# Side chains at the interface: a minibinder for a Flavobacteriaceae PAS domain protein

Our target is a PAS domain-containing protein from Flavobacteriaceae. The site is largely helical, with a mixture of hydrophobic, polar and charged side chains.

Here is the target: MNEFFAYDNMVAKYYEKTPNRVLPLISWEFYGEHLSVLESFKEDLNTLKKITKNWNFTRDYSQEFIQEQSVIVITNPSLKIVYASQNIQKLSGYSPNEVIGNSPKIFQGEDTCAKTSAKIRSAIDSETPFEVSIVNYKKDKTPYLCQIKGFPVRDKHGKLVNYIAFEKAA

And here is the 63-residue minibinder we start from: MKEKYTVPATLTVDGKEYPVEVEFPETDEPIVVGNVTLPGTDEEYLVMVNKKTGEVKAIVRLN

Folding the sequences together gives this model.
């Protein structure tokens, strides 16, 4: 199948020598898709920088997000979601706007293990970190095994201000 | 903790070339995203590279 590669190469050379707005910009389209992905990461990192400004938190969330490609979910102390990174849509089928204001329990369902949910609740009650694998459900009700690392977050005065979770498909 | 991998790449910024090492996790994806600081500067970039060749597909400045 060389027609696709020959077409891409021909379009790139033609664009370089005789630019024309009506020509297909296949090489520009591929570059634009890559750039759009990077801009999405940048947008999330900029928002996270604002949210975490006054946190006393030692884990490098940018490493988790960029290097591990984890989804980041942040709640207030009442466990209502206040932020989710854009890659939550690929993991869960929900957009960030669909999850904000909800409890993370929206991801659980019939086959979610009660013992695992109780472990999470115990860690929340004692304000300690946890790491579990739990069955979650996508927006379309498809189950998936989700690895979650959750941490209580205090501000620089010692007050509990958030919970942060790093999530990925197991 | 998963293993970390690196690939050497060259970023071109304002006509100057910077050799960098791009870290990424174990993955089946051929194209990976990492962050780097340009050598000798405080300039940070997100980079998208081919994990085997280091060919840079896109960059965006973080700061």
């Amino acid at each position: 199948m060389n027609e696709f590669f020959a077409y891409d190469n021909m379009v790139a050379k033609y664009y370089e020598k005789t630019p024309n707005r009506v020509l297909p910009l296949i090489s520009w389209e591929f570059y634009g898709e890559h750039l759009s992905v990077l801009e999405s990461f940048k947008e999330d990192l900029n928002t996270l920088k604002k949210i975490t400004k006054n946190w006393n938190f030692t884990r490098d969330y940018s490493q988790e997000f960029i290097q591990e490609q984890s989804v980041i979910v942040i709640t207030n102390p009442s466990l209502k979601i206040v932020y989710a990174s854009q890659n939550i849509q690929k993991l869960s089928g929900y957009s960030p706007n669909e999850v904000i204001g909800n409890s993370p329990k929206i991801f659980q369902g019939e086959d979610t293990c009660a013992k695992t949910s109780a472990k999470i609740r115990s860690a929340i009650d004692s304000e300690t970190p946890f790491e579990v694998s739990i069955v979650n459900y996508k927006k379309d009700k498809t189950p998936y095994l989700c690895q979650i690392k959750g941490f209580p977050v205090r501000d620089k005065h010692g007050k509990l201000v958030n919970y942060i979770a790093f999530e990925k498909a197991a | 903790m998963k293993e970390k991998y690196t690939v050497p790449a060259t970023l071109t910024v304002d006509g100057k070339e910077y050799p960098v090492e791009v870290e990424f996790p174990e993955t089946d994806e051929p194209i990976v995203v990492g962050n780097v600081t340009l050598p000798g500067t405080d300039e940070e970039y997100l980079v998208m590279v081919n994990k085997k060749t280091g060919e840079v597909k896109a960059i965006v400045r973080l700061n």

Every structure and outcome here is computed from a modeled interface, not measured. Each variant is built on and compared with the current lead, the best design so far. Replacements are always in the binder.

## A58E

We begin with A58E, which is predicted to bind far worse. The alanine, on strand 5, rests against target H34, and the glutamate variant has no reliable placement. Perhaps a longer, charged side chain cannot fit there.

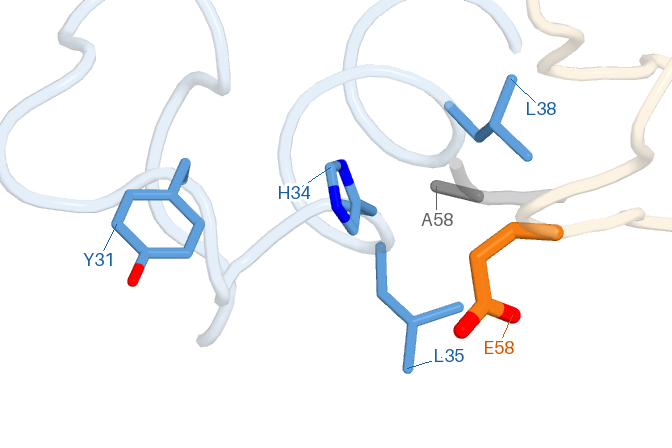
A58E near target Y31, H34, L35 and L38, with the old side chain gray, the new one orange and target residues blue. Each close-up shows one of several predicted models, with close polar atoms joined by dashes; the text counts only contacts that most of the models share.

## P25E

P25E ranks far lower than the start. This loop proline lies against target Q67, and with glutamate the binding arrangement becomes uncertain. One possible cause is repulsion from nearby target E68.

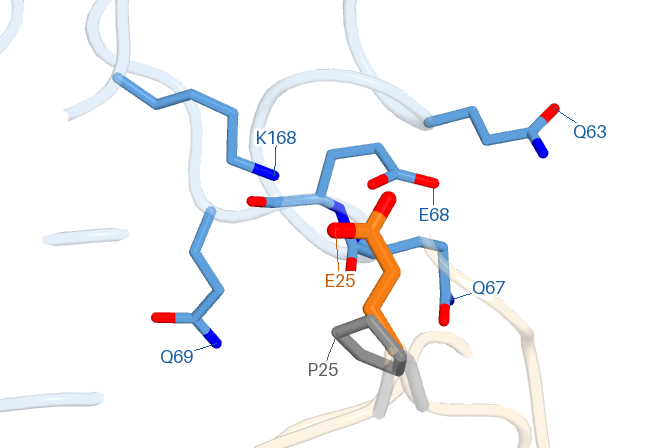
P25E overlaid on the earlier pose, near target Q67, E68 and Q69.

## L46I+A58M+L62F

Together, L46I+A58M+L62F are predicted to impair binding severely. Binder L46, on strand 4, nestles among target F41, K42, L45 and I66, while binder A58 meets target H34 and loop residue L62 meets target K42. No dependable complex emerges, and we cannot single out a cause.

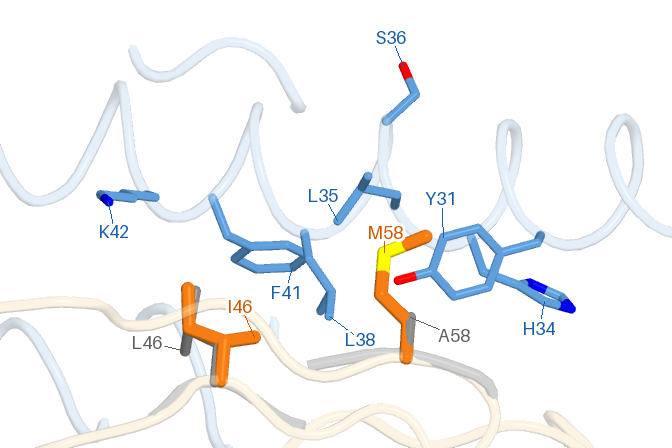
L46I+A58M overlaid on the earlier pose, near target H34, L38, F41 and K42.

## F24N+M48Q+R61K

With F24N+M48Q+R61K, the design ranks far lower. Originally, binder F24 grazes target Q67, M48 covers target H34, V37 and L38, and the R61 backbone hydrogen-bonds to target K42. The new contacts are unresolved. Polar glutamine may suit methionine's largely hydrophobic patch poorly, though the other replacements could contribute.

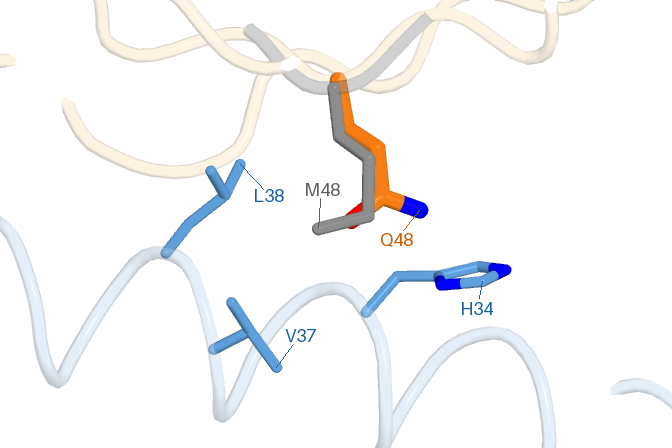
M48Q overlaid on the earlier pose, near target H34, V37 and L38.

## L46F+M48Y+L62F

Next comes L46F+M48Y+L62F, predicted to bind far worse. The original side chains line the target helix from H34 to L45, and the aromatic version cannot be placed with confidence. Rings offer more surface, but their rigid bulk may crowd this helix.

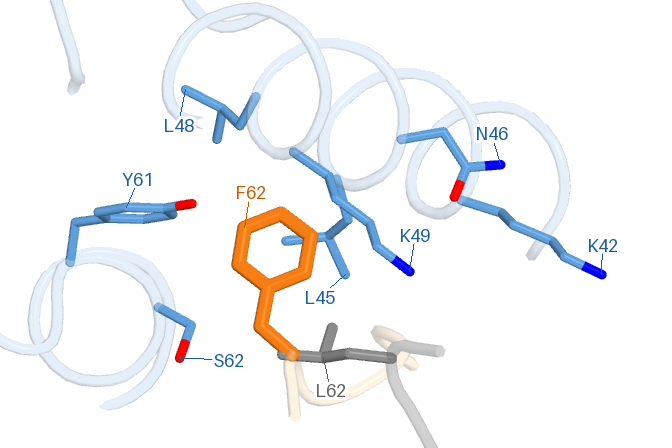
L62F near target K42, L45, N46 and K49.

## V33Y+G34T+A58W

V33Y+G34T+A58W ranks far lower. On strand 3, binder V33 contacts target L38 and F41, and G34 brushes target I66. Both grow, as does the alanine beside target H34. Crowding is plausible, although we have no trustworthy pose to check.

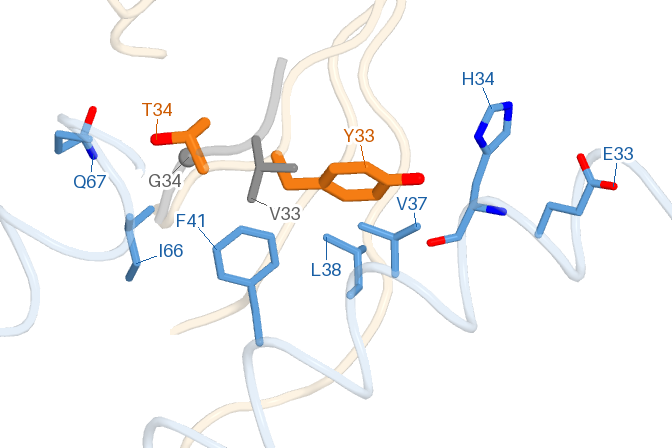
V33Y+G34T overlaid on the earlier pose, near target L38, F41, I66 and Q67.

## K4H+G34W+R61Y

The variant K4H+G34W+R61Y is predicted to bind worse. Binder K4, in a loop, forms a salt bridge with target E68, which mostly neutral histidine would struggle to keep. Tryptophan adds bulk near target I66, and tyrosine replaces the arginine whose backbone bonds to target K42. With the resulting pose uncertain, any of these could matter.

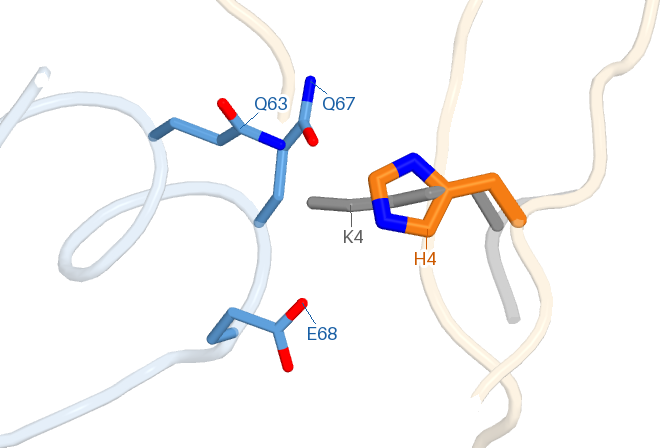
K4H near target Q63, Q67 and E68.

## L46V

L46V alone ranks far lower, so the start remains the current lead. Leucine reaches target F41, K42, L45 and I66, whereas valine yields no convincing complex. Valine is also hydrophobic, but it is shorter and branches closer to the backbone, suggesting that reach and shape matter here.

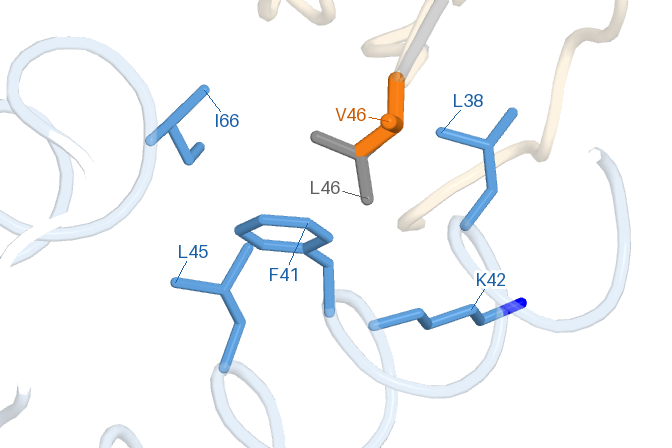
L46V overlaid on the earlier pose, near target F41, K42, L45 and I66.

## N35I

N35I is predicted to improve binding greatly. On strand 3, asparagine contacts target I66 and hydrogen-bonds to target Q67. Isoleucine gives up that bond but stays against I66, probably as a better hydrophobic partner. Elsewhere, binder K4 gains a hydrogen bond to target Q67, and L46 picks up target L38. This variant becomes the current lead.

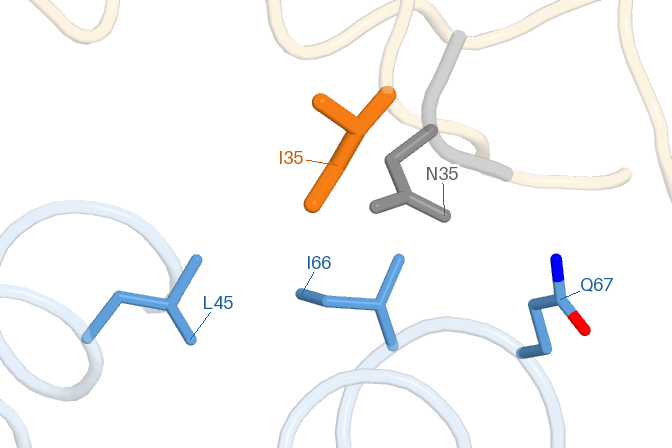
N35I near target L45, I66 and Q67.

## M48F

Add M48F, and the design ranks far lower. Methionine, on strand 4, fits against target H34, V37 and L38, while phenylalanine leaves the binder without a clear placement. Both are hydrophobic, so the site may need methionine's slim, flexible chain. We keep M48.

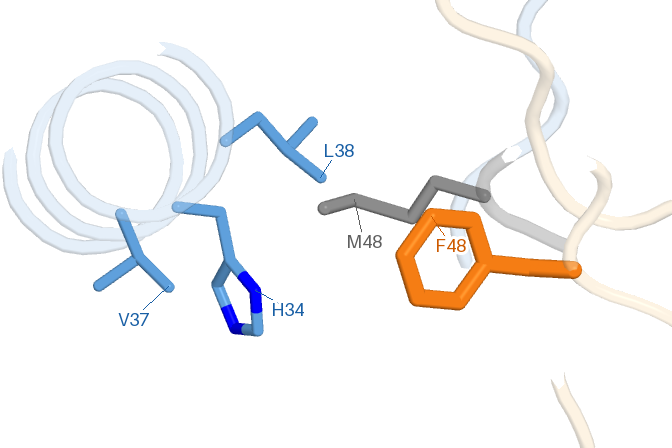
M48F near target H34, V37 and L38.

## K2Q+K4L+K57Y

K2Q+K4L+K57Y is predicted to bind worse. Binder position 2, previously without a steady partner, now skims target E68. Position 4 trades its hydrogen bond to target Q67 for a faint contact with target Q63. On strand 5, tyrosine keeps lysine's contact with target H34 and adds target F30. Losing the bond, or positive charge near E68, may outweigh that gain. None of these carries forward.

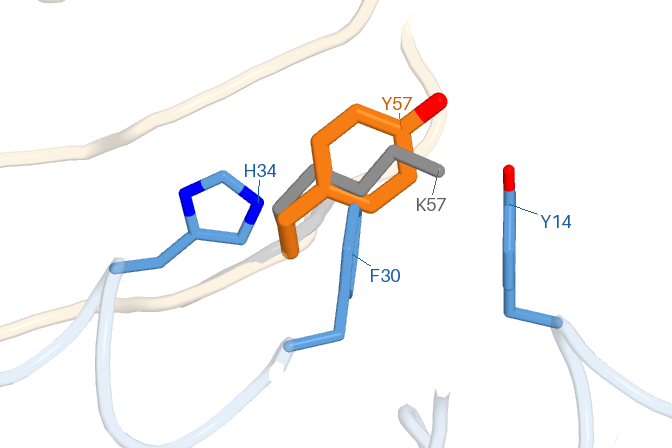
K57Y near target Y14, F30 and H34, with the old binder overlaid on the new pose.

## P25A+G34S+I59Q

P25A+G34S+I59Q ranks higher, and all three join the current lead. Alanine keeps proline's contact with target E68 but loses target Q67. Serine now hydrogen-bonds to Q67, where glycine only brushed target I66. Position 59, on strand 5, stays at the fringe of target L35 and L38.

Meanwhile, binder K4 exchanges its Q67 bond for contact with target Q63, and V60 loses target K42. Serine's compact hydroxyl side chain may explain the gain, but no variant isolates it.

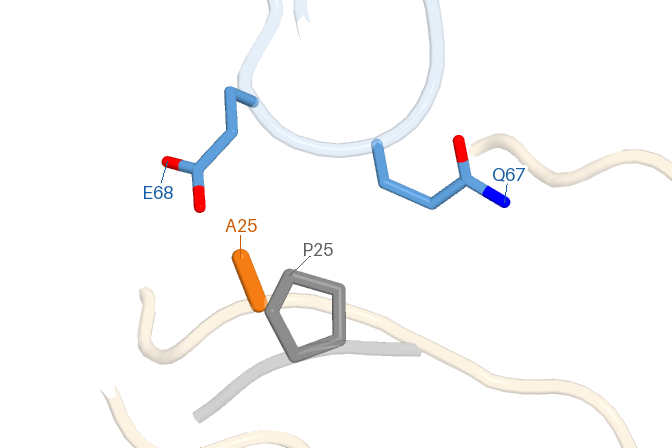
P25A near target Q67 and E68.

## L46K+M48V+L62E

L46K+M48V+L62E is predicted to impair binding sharply, and we leave it behind. Both binder leucines contact target K42 and L45, and M48 spans target H34, V37 and L38. The variant has no credible pose. Charges on this largely hydrophobic face and a shorter side chain at 48 could each be costly.

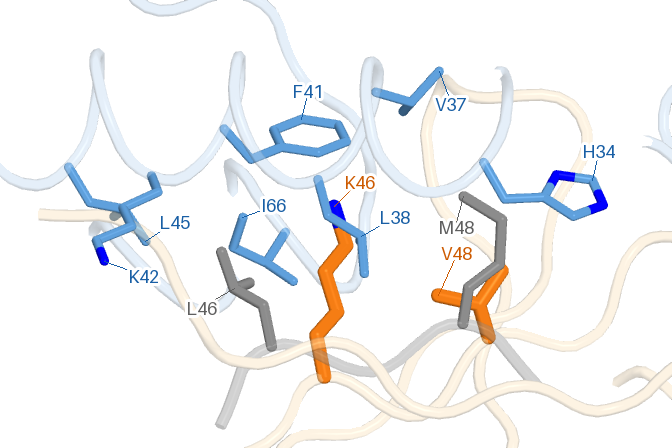
L46K+M48V overlaid on the earlier pose, near target H34, L38, F41 and L45.

## V33P

With V33P, the design is predicted to bind better and becomes the current lead. Proline retains valine's contacts with target F41 and I66 and adds target Q69. Binder I31 gains target H34, while K4 loses target Q63 and M48 loses target V37. Proline often disrupts strands, but here its compact ring may favor a backbone shape that suits the site.

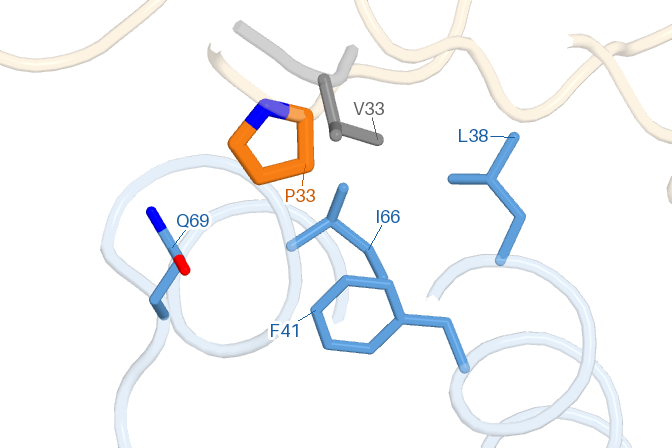
V33P near target L38, F41, I66 and Q69.

## E23N

E23N leaves the ranking essentially unchanged. Either side chain at this strand 2 position only grazes target Q67, which may be why the charge matters little. The current lead keeps E23.

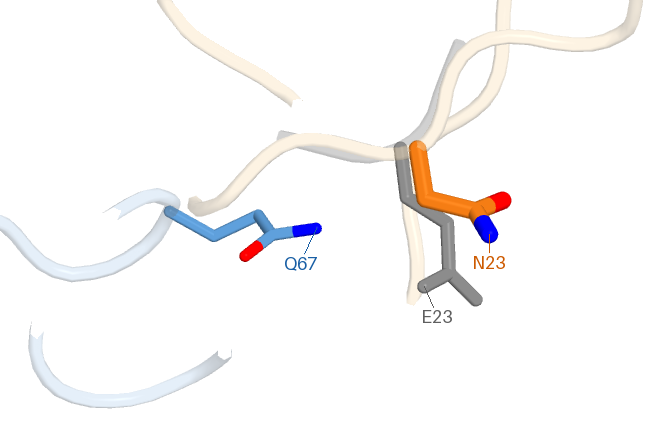
E23N near target Q67.

## R61K

R61K is predicted to bind about equally well, so R61 stays. Both residues hydrogen-bond to target K42 through the strand 5 backbone, an interaction that swapping one positive side chain for another need not disturb.

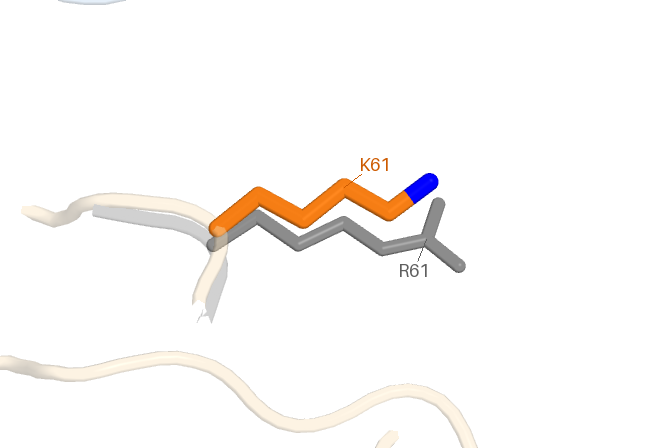
R61K, with no target residue close enough to be drawn.

## What this target wants from a binder

The best design carries P25A+V33P+G34S+N35I+I59Q and is predicted to bind far better than the start, with a confidently modeled interface.

Here is its sequence: MKEKYTVPATLTVDGKEYPVEVEFAETDEPIVPSIVTLPGTDEEYLVMVNKKTGEVKAQVRLN

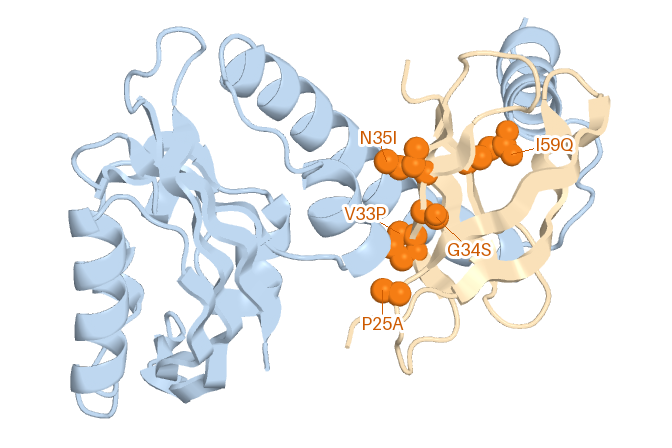
The final complex, with the target pale blue, the binder pale orange and side chains that differ from the start as orange spheres.

So, what do the predictions favor? At the center is a closely fitted hydrophobic face: leucine at binder position 46 against target L38, F41, K42, L45 and I66, flexible methionine at 48 against target H34 and L38, isoleucine at 35 against target I66, and proline at 33 against target F41, I66 and Q69. Binder V60 and L62 extend that face around target K42.

Around it, the favored design has alanine at 58 beside target H34, serine at 34 bonding to target Q67, and A25 and a salt-bridging K2 at target E68. Binder positions 23 and 61 tolerate the modest replacements tried.

The predictions disfavor glutamate at 25 or 58, shortening 46 to valine, and an aromatic ring at 48. Combinations that add several bulky or charged side chains to the central face also rank lower. Hydrophobic side chains appear to help here only when their shape fits.